# A helical minibinder on the sheet of S-adenosylmethionine decarboxylase

A phenylalanine stands out from a β-strand of S-adenosylmethionine decarboxylase, the target here, and both helices of a 72-residue minibinder lean against its ring. Around it lies a broad, largely hydrophobic sheet with charged residues along the margins. All structures and binding outcomes described here are computed by a model, and none has been measured in an experiment.

Target sequence: MKNLAPEVFRQRLLIEGKYEIEVHVETVHQFFDALLSGLEANAAGDAIVNSSIGQGKPENQGIEAFIPLIESGVALYTWELSGFISLIIYTCKAFDENKALKIVEEFFQLSQMEFKSF

Starting binder: GEEVEFSPKAKRYMASFLEIASIMLENGGLSLDEAKHMAAFMTNAVLSDKKVKKAMQSVLFKELEKIYKENQ

Co-folded model of the target and the binder:
Amino acid sequence: MKNLAPEVFRQRLLIEGKYEIEVHVETVHQFFDALLSGLEANAAGDAIVNSSIGQGKPENQGIEAFIPLIESGVALYTWELSGFISLIIYTCKAFDENKALKIVEEFFQLSQMEFKSF
Amino acid sequence: GEEVEFSPKAKRYMASFLEIASIMLENGGLSLDEAKHMAAFMTNAVLSDKKVKKAMQSVLFKELEKIYKENQ
């Protein structure tokens, strides 16, 4: 993959899991607040959080969300019927990955969790 | 003209958005269409100029298609 901005530090953590709570638009806003507070990160703009009817396919229903950070952000998808979440924390500043994993796991009450650092 | 020059800040966002979408495509189980939609979603979240948004989305879509092809 071509690095379009080689002069800038990047830290990236992909987290996926199966969640046990109900997740709505406000839930994701609360999650972003908890995550950024816990990682001592500051948003560079408002979070955008949308629910989707999955183009009439129930298996694709869920939340799509993004909160911008400085030239980076946190992107998140949920699939409501499967209780599946996929998110990436992408920052230009170092953050504690073990703390991030704990915040995500505890907030969504994940019964299964996989992660990969880049 | 039709060519858009990206500012250094826009280039840094574009690099980040490409990596976010491509990681989720390659590792996170997103389809190519879902990765493109997220890339468009992210550009719309941080950019207001229609020409700049369209140009960035075009670059991101092309690069995601290339990544997808290379991994088949």
């Amino acid at each position: 993959m071509k690095n379009l901005a080689p002069e800038v530090f990047r830290q990236r953590l992909l987290i996926e899991g199966k969640y046990e709570i109900e997740v709505h638009v406000e839930t994701v806003h609360q999650f972003f607040d908890a995550l950024l507070s816990g990682l001592e990160a500051n948003a560079a703009g408002d979070a955008i959080v949308n629910s989707s009817i999955g183009q009439g396919k129930p298996e694709n229903q869920g939340i799509e969300a993004f909160i911008p950070l400085i030239e980076s952000g946190v992107a998140l998808y949920t699939w409501e019927l499967s209780g599946f979440i996929s998110l990436i924390i992408y920052t230009c500043k170092a953050f504690d990955e073990n703390k991030a994993l704990k915040i995500v796991e505890e907030f969504f009450q994940l019964s299964q969790m996989e992660f990969k650092s880049f | 003209g039709e060519e858009v020059e990206f500012s250094p800040k826009a280039k840094r966002y574009m690099a980040s958005f490409l990596e976010i979408a491509s990681i989720m495509l390659e590792n996170g189980g997103l389809s190519l269409d879902e990765a493109k939609h997220m890339a468009a979603f992210m550009t719309n979240a941080v950019l207001s100029d229609k020409k700049v948004k369209k140009a960035m989305q075009s670059v991101l879509f092309k690069e995601l298609e290339k990544i997808y092809k290379e991994n088949q």

That phenylalanine is the target's F66. In the starting complex, the binder's first helix runs from target E71 across Y90 and I88 toward F118. A connecting loop reaches target Y77 and W79, and the second helix returns over target E64, F66 and I48. Each step applies one or more mutations to the working design, the best binder so far, and is judged against it.

## The loop and the patch around target F66

N27Y yields a binder that is predicted to grip the target more firmly than the starting design. Binder position 27 sits in the loop just after the first helix, where asparagine touches only target F118. Tyrosine keeps that contact and also lies against target K116, while binder M38 picks up a contact with target E64. The gain plausibly comes from a side chain long enough to reach the lysine as well as the phenylalanine. N27Y enters the working design.

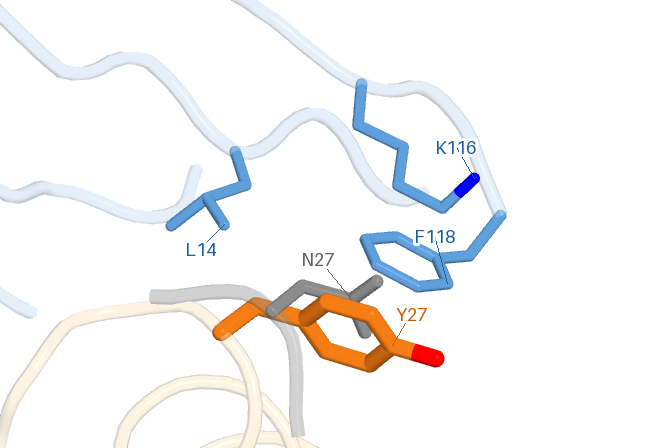
N27Y beside target L14, K116 and F118, with the old side chain in gray, the new one in orange and target residues in blue. The close-ups each come from a single predicted structure, whose polar contacts are dashed; the description keeps to bonds found in a majority of the models.

When F41L is introduced, the modelled complex is much tighter. In the second helix, binder F41 rests on target I48, N50, E64, A65 and F66, and leucine retains all of these except N50. Binder M38 loses its contact with target E64, but new contacts appear some distance away: binder M24 meets target A75, the backbone of binder G29 hydrogen-bonds to target E16, and binder E34 hydrogen-bonds to target W79. This suggests that the phenyl ring props the binder slightly off the sheet, and that the smaller leucine lets it settle. F41L is carried forward.

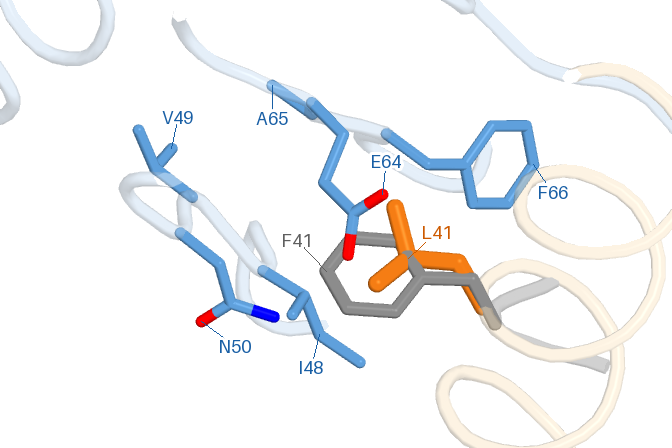
F41L with target I48, N50, E64, A65 and F66.

The V46T variant is predicted to bind less avidly than the working design. Binder V46, farther along the second helix, sits against target P68, whereas threonine only grazes P68 and F66. The two side chains have nearly the same shape, so the probable cost is in trading a methyl for a hydroxyl beside nonpolar rings that offer it no good hydrogen bond. Valine stays.

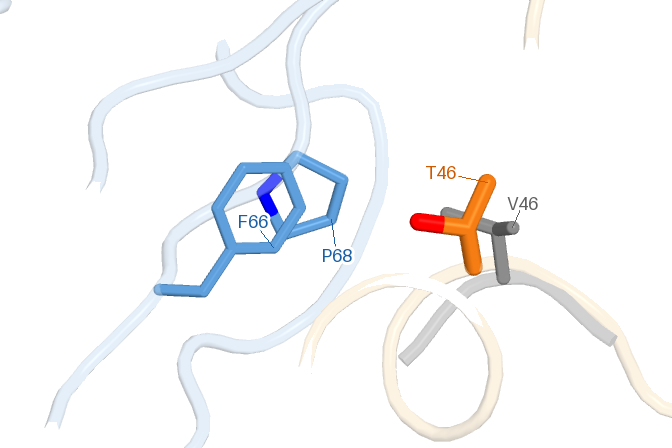
V46T near target F66 and P68.

## The middle of the sheet and its rim

I20Y yields a binder whose predicted grip is far weaker than that of the working design. Binder I20 points from the first helix onto target I88 and Y90, in the middle of the interface. With tyrosine there, the model cannot place the binder with confidence, so no new contacts can be read. A long, rigid ring with a polar tip is probably too much for a space that suits a compact aliphatic group, and the mutation is dropped.

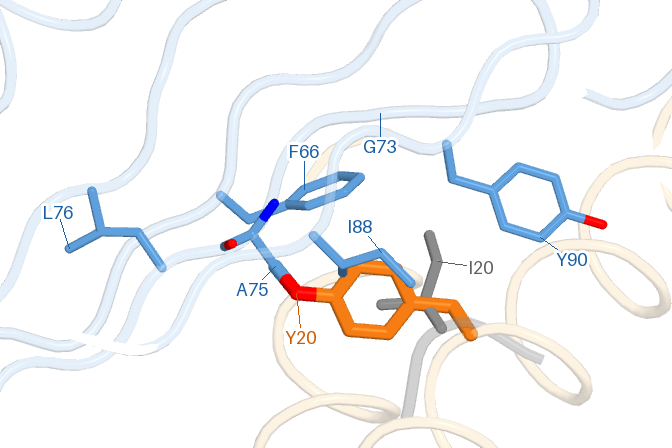
I20Y among target F66, A75, I88 and Y90.

With Y27F, the computed complex is about as tight as before. Phenylalanine at this binder loop position lies against target K116 and F118, just as tyrosine does. The hydroxyl therefore seems to contribute little, and the working design keeps Y27.

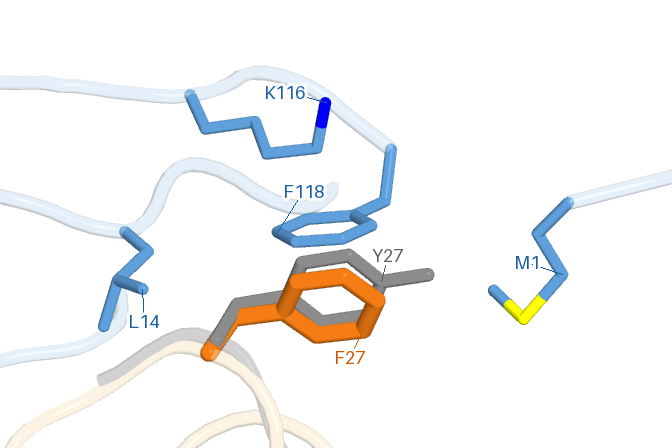
Y27F next to target K116 and F118.

The G29Y/M38I/M42V variant is expected to bind far less avidly. In the working design, the backbone of binder G29 hydrogen-bonds to target E16. On the second helix, binder M38 covers target A75 and Y77, and binder M42 touches target F66. The variant has no reliably modelled position on the target. Replacing glycine may strain the loop, and the β-branched isoleucine and valine have less reach than methionine and are less favorable in a helix. The loss cannot be assigned to any one mutation, and all three are set aside.

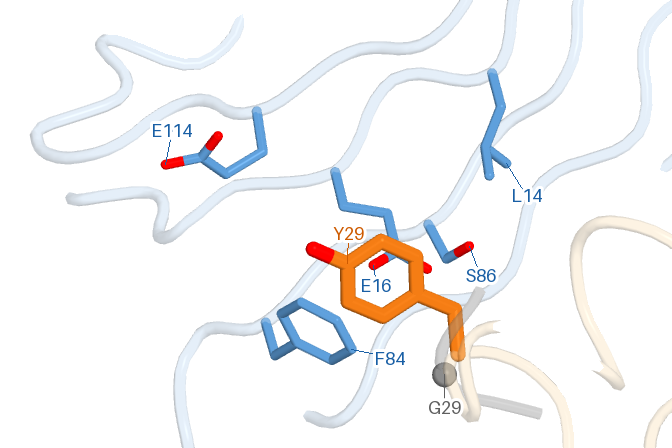
G29Y, with the variant laid onto the earlier design's pose, near target L14, E16, F84 and S86.

H37F gives a binder expected to hold the target about as firmly as the working design does. Binder H37, on the second helix, hydrogen-bonds to target E64 in the starting complex, but by this step it only brushes E64 and Y77. Phenylalanine instead makes contact with Q55 in a target loop. Setting a hydrophobic ring against this polar rim apparently earns little, so H37F is not adopted.

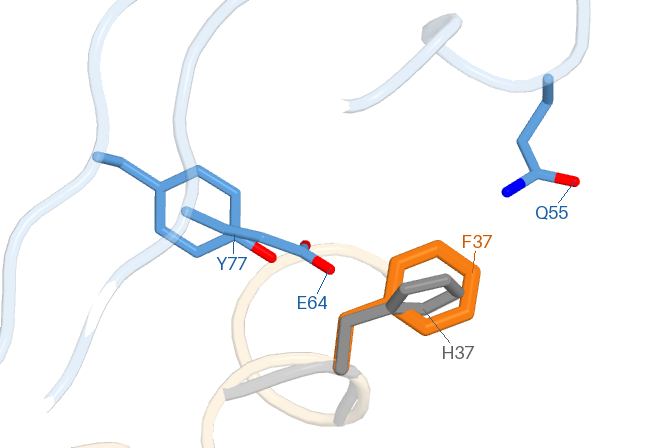
H37F with target Q55, E64 and Y77.

When Y27Q is introduced, the predicted strength of the complex hardly changes. Where the binder's tyrosine leans on target K116 and F118, glutamine hydrogen-bonds to K116 and still touches F118. The position evidently does not need a ring. Glutamine is one methylene longer than the original asparagine, which supports the idea that reaching K116 is what counts. Y27 remains.

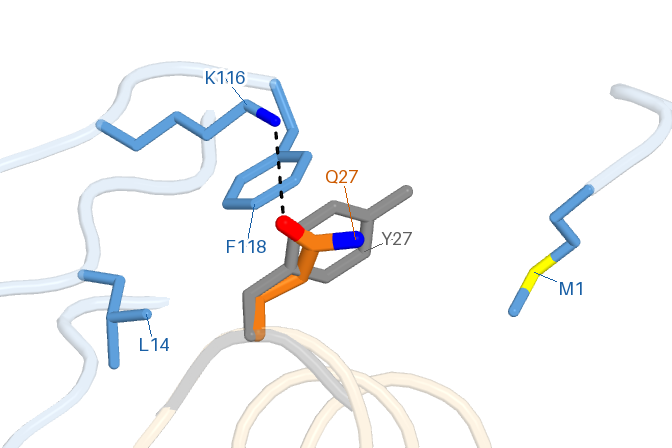
Y27Q beside target K116 and F118.

The R12F/Y27F/M42K variant is expected to bind much less avidly than the working design. Binder R12, on the first helix, forms a salt bridge with target E71, binder Y27 contacts target K116 and F118, and binder M42 rests on target F66. After the mutations, the model finds no convincing way to dock the binder. Y27F is neutral alone, so suspicion falls on the other two: R12F removes the salt bridge, and M42K puts a charge beside a hydrophobic ring. This step cannot separate them, and nothing from it is kept.

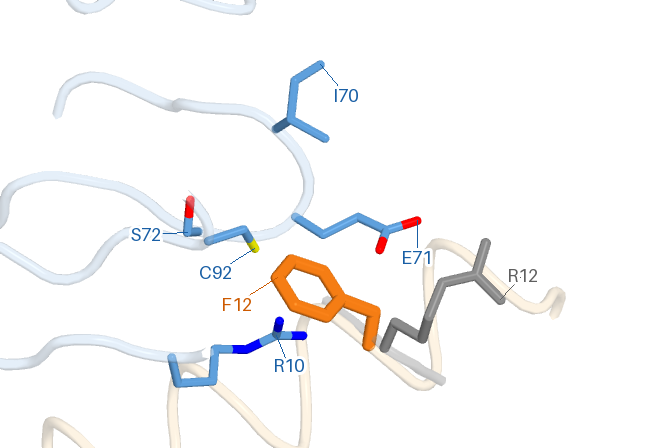
R12F, with the variant laid onto the earlier design's pose, near target R10, E71 and S72.

## From target W79 to target R12

L30M yields a binder modelled to grip the target less firmly. In the loop, binder L30 nestles against target Y77 and W79. Methionine keeps only Y77, and the backbone hydrogen bond from neighboring binder G29 to target E16 disappears. The branched tip of leucine seems to span the two aromatic rings and steady the loop better than a slender, flexible chain can. L30 is retained.

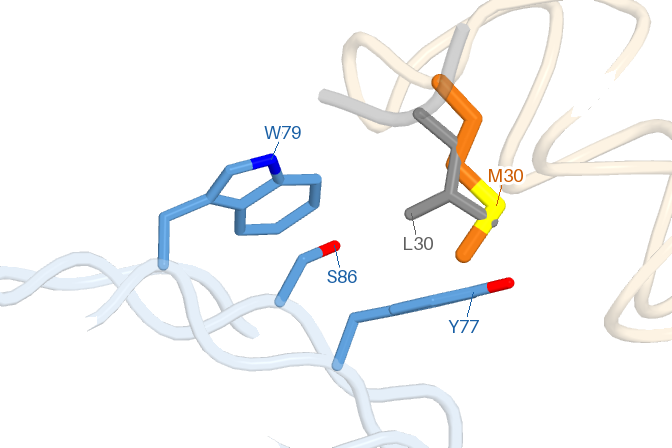
L30M with target Y77, W79 and S86.

When I23V is introduced, the predicted complex is far weaker. Binder I23, late in the first helix, contacts target M1, L14, I88 and F118, and valine touches the same residues. The only contact lost is the distant hydrogen bond from binder E34 to target W79, so the contacts do not readily explain a drop this large. One possibility is that a side chain shorter by one carbon fills the hollow more loosely. Isoleucine stays.

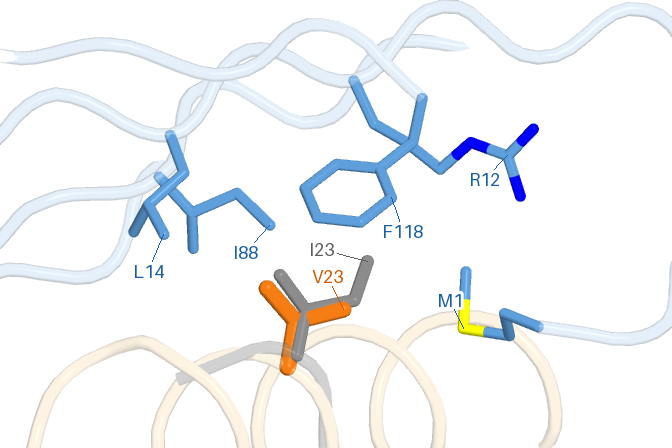
I23V among target M1, L14, I88 and F118.

The E19R variant is predicted to bind far less avidly than the working design. From the first helix, binder E19 forms a salt bridge with target R12 and both touches and hydrogen-bonds to target Y90. Arginine lies against target M1 and Y90, but it makes neither polar interaction and brings its positive charge close to target R12. Binder G29 also loses its hydrogen bond to target E16. Turning an attraction into a repulsion is the most likely cause, and the glutamate is kept.

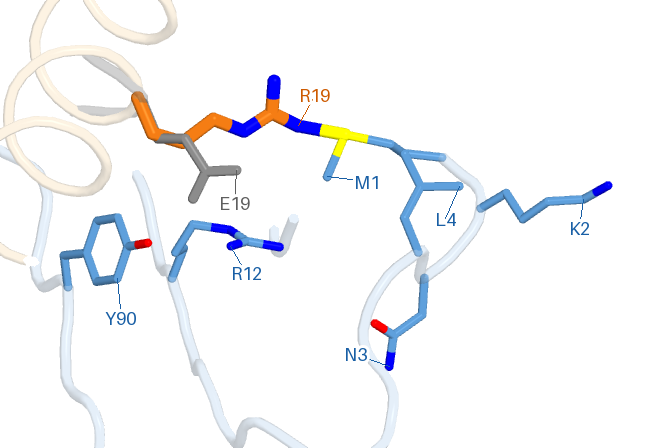
E19R near target M1, R12 and Y90.

Y27W produces a binder with about the same computed grip as the working design. Tryptophan in the binder loop covers target K116 and F118 as tyrosine does, and binder E19 gains a contact with target M1. Tyrosine, phenylalanine, glutamine and tryptophan all reach the same pair of residues and fare alike, so extra ring area appears to add nothing. The working design continues with Y27.

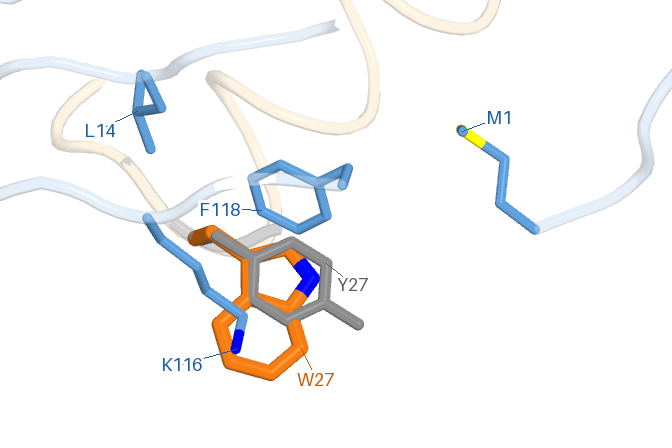
Y27W against target K116 and F118.

With F17Q/I20V/L30H, the modelled complex is much weaker. Beforehand, binder F17 touches target F66, binder I20 sits on target I88 and Y90, and binder L30 bridges target Y77 and W79. The variant's placement is too uncertain to show what replaces these contacts. Each mutation makes a hydrophobic contact residue smaller or more polar, which could loosen the first helix and the loop together, though their separate effects are unknown. None is carried forward.

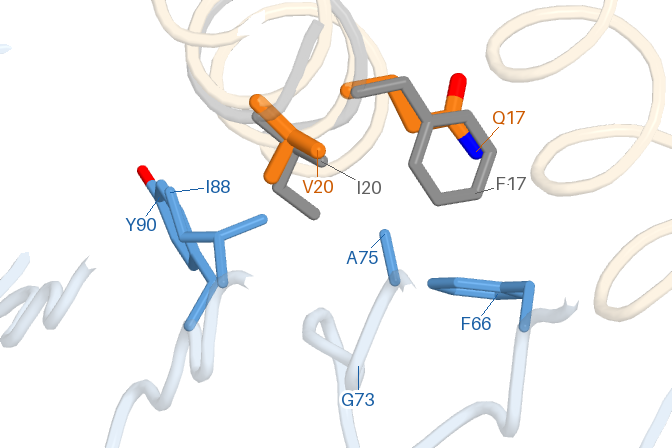
I20V and F17Q with target F66, A75, I88 and Y90.

## Along the first helix toward target E71

The M24L variant is expected to bind less avidly than the working design. Binder M24 extends from the end of the first helix across target A75, S86, L87 and I88, while leucine contacts only I88. The hydrogen bonds from binder G29 to target E16 and from binder E34 to target W79 go as well, as does the contact of binder L41 with target A65. Methionine's long, unbranched chain probably lies along the sheet in a way that leucine cannot, helping to seat the rest of the binder. With L30M, this shows that the two residues are not interchangeable in either direction. M24 stays.

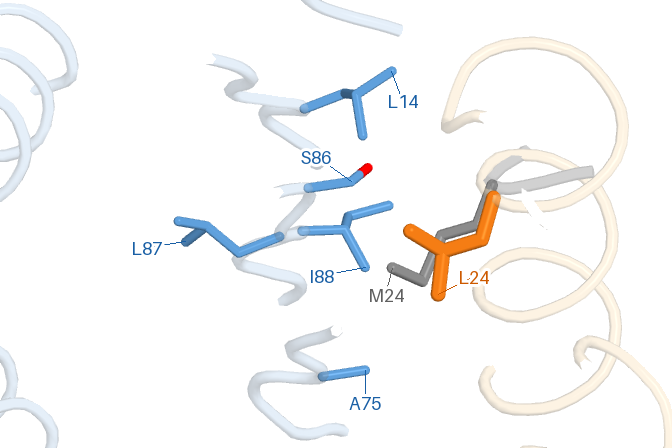
M24L over target A75, S86, L87 and I88.

S16M/H37R/N44E yields a binder predicted to grip the target more firmly than the working design. On the first helix, binder S16 hydrogen-bonds to the backbone of target E71 and touches target Y90. Methionine gives up that bond and spreads over target E71, S72 and Y90. On the second helix, binder R37 forms a salt bridge with target E64, which histidine merely brushes, and binder E44 stays at the fringe of target I48, much like the asparagine it replaces. Binder Y13 loses its hydrogen bond to the backbone of target L69, and binder F17 no longer contacts target F66. The wider coverage and the new charge pair are both plausible contributors, but no variant isolates either. All three mutations join the working design.

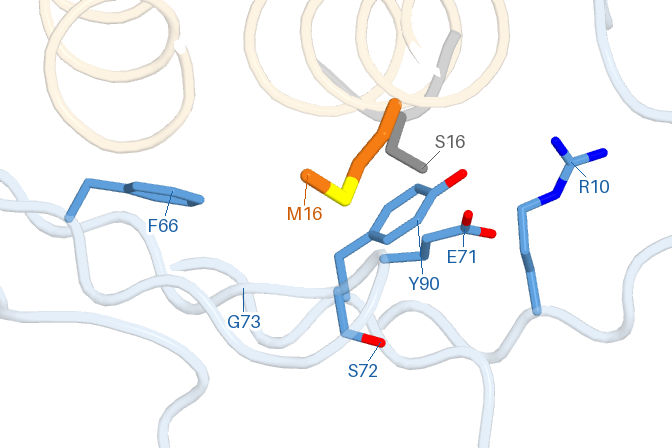
S16M with target E71, S72 and Y90.

When Y13N is introduced, the complex is predicted to be essentially no different in strength. By this step, binder Y13 in the first helix only leans on target E71, and asparagine makes no consistent contact with the target. The ring's remaining contact seems dispensable, but removing it brings no advantage, so Y13 is left in place.

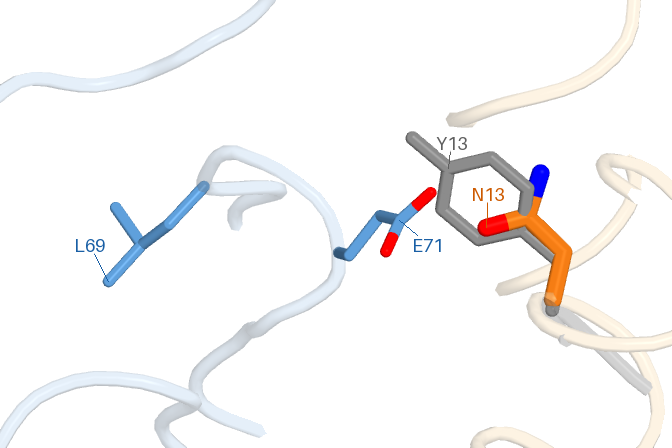
Y13N near target L69 and E71.

## What the target wants from a binder

The best design overall carries S16M/N27Y/H37R/F41L/N44E. Its interface is modelled with confidence, and it is predicted to bind far more strongly than the starting binder.

Final binder: GEEVEFSPKAKRYMAMFLEIASIMLEYGGLSLDEAKRMAALMTEAVLSDKKVKKAMQSVLFKELEKIYKENQ

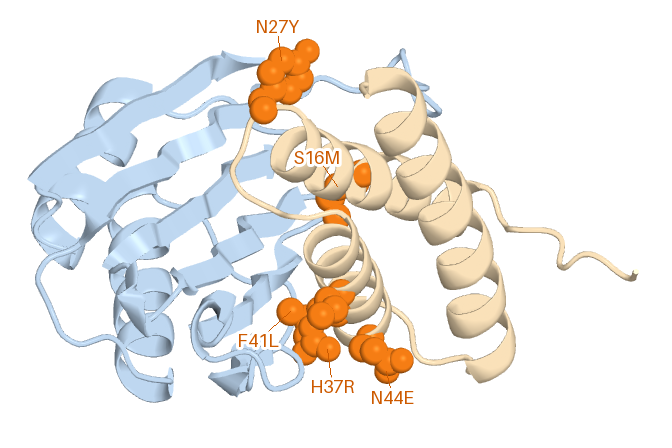
The whole final complex, with the target in pale blue, the binder in pale orange and the side chains that differ from the start as orange spheres.

The predictions favor a core of closely fitted, nonaromatic hydrophobic side chains on the target's sheet. On the first helix, that means binder I20 over target I88 and Y90, binder I23 among target L14, I88 and F118, and binder M24 reaching target A75 and S86. Binder L30 suits the aromatic pair of target Y77 and W79, and leucine at binder position 41 does much better than phenylalanine near target I48. Binder G29, M38 and M42 are sensible to preserve, although they are changed only in combinations.

At the margins, the predictions favor complementary charge, most clearly a glutamate at binder position 19 facing target R12. The final design also pairs binder R12 with target E71 and binder R37 with target E64, and lays binder M16 over target S72 and Y90, but the individual worth of these contacts is untested. Binder position 27 accepts either an aromatic or a glutamine, apparently so long as it reaches target K116 and F118, and binder position 13 tolerates losing its ring.

The changes to avoid, on these predictions, are a bulky ring at binder position 20 or 41, a shorter side chain at 23, a swap between leucine and methionine at 24 or 30, a polar threonine at 46, and a positive charge at 19 opposite target R12.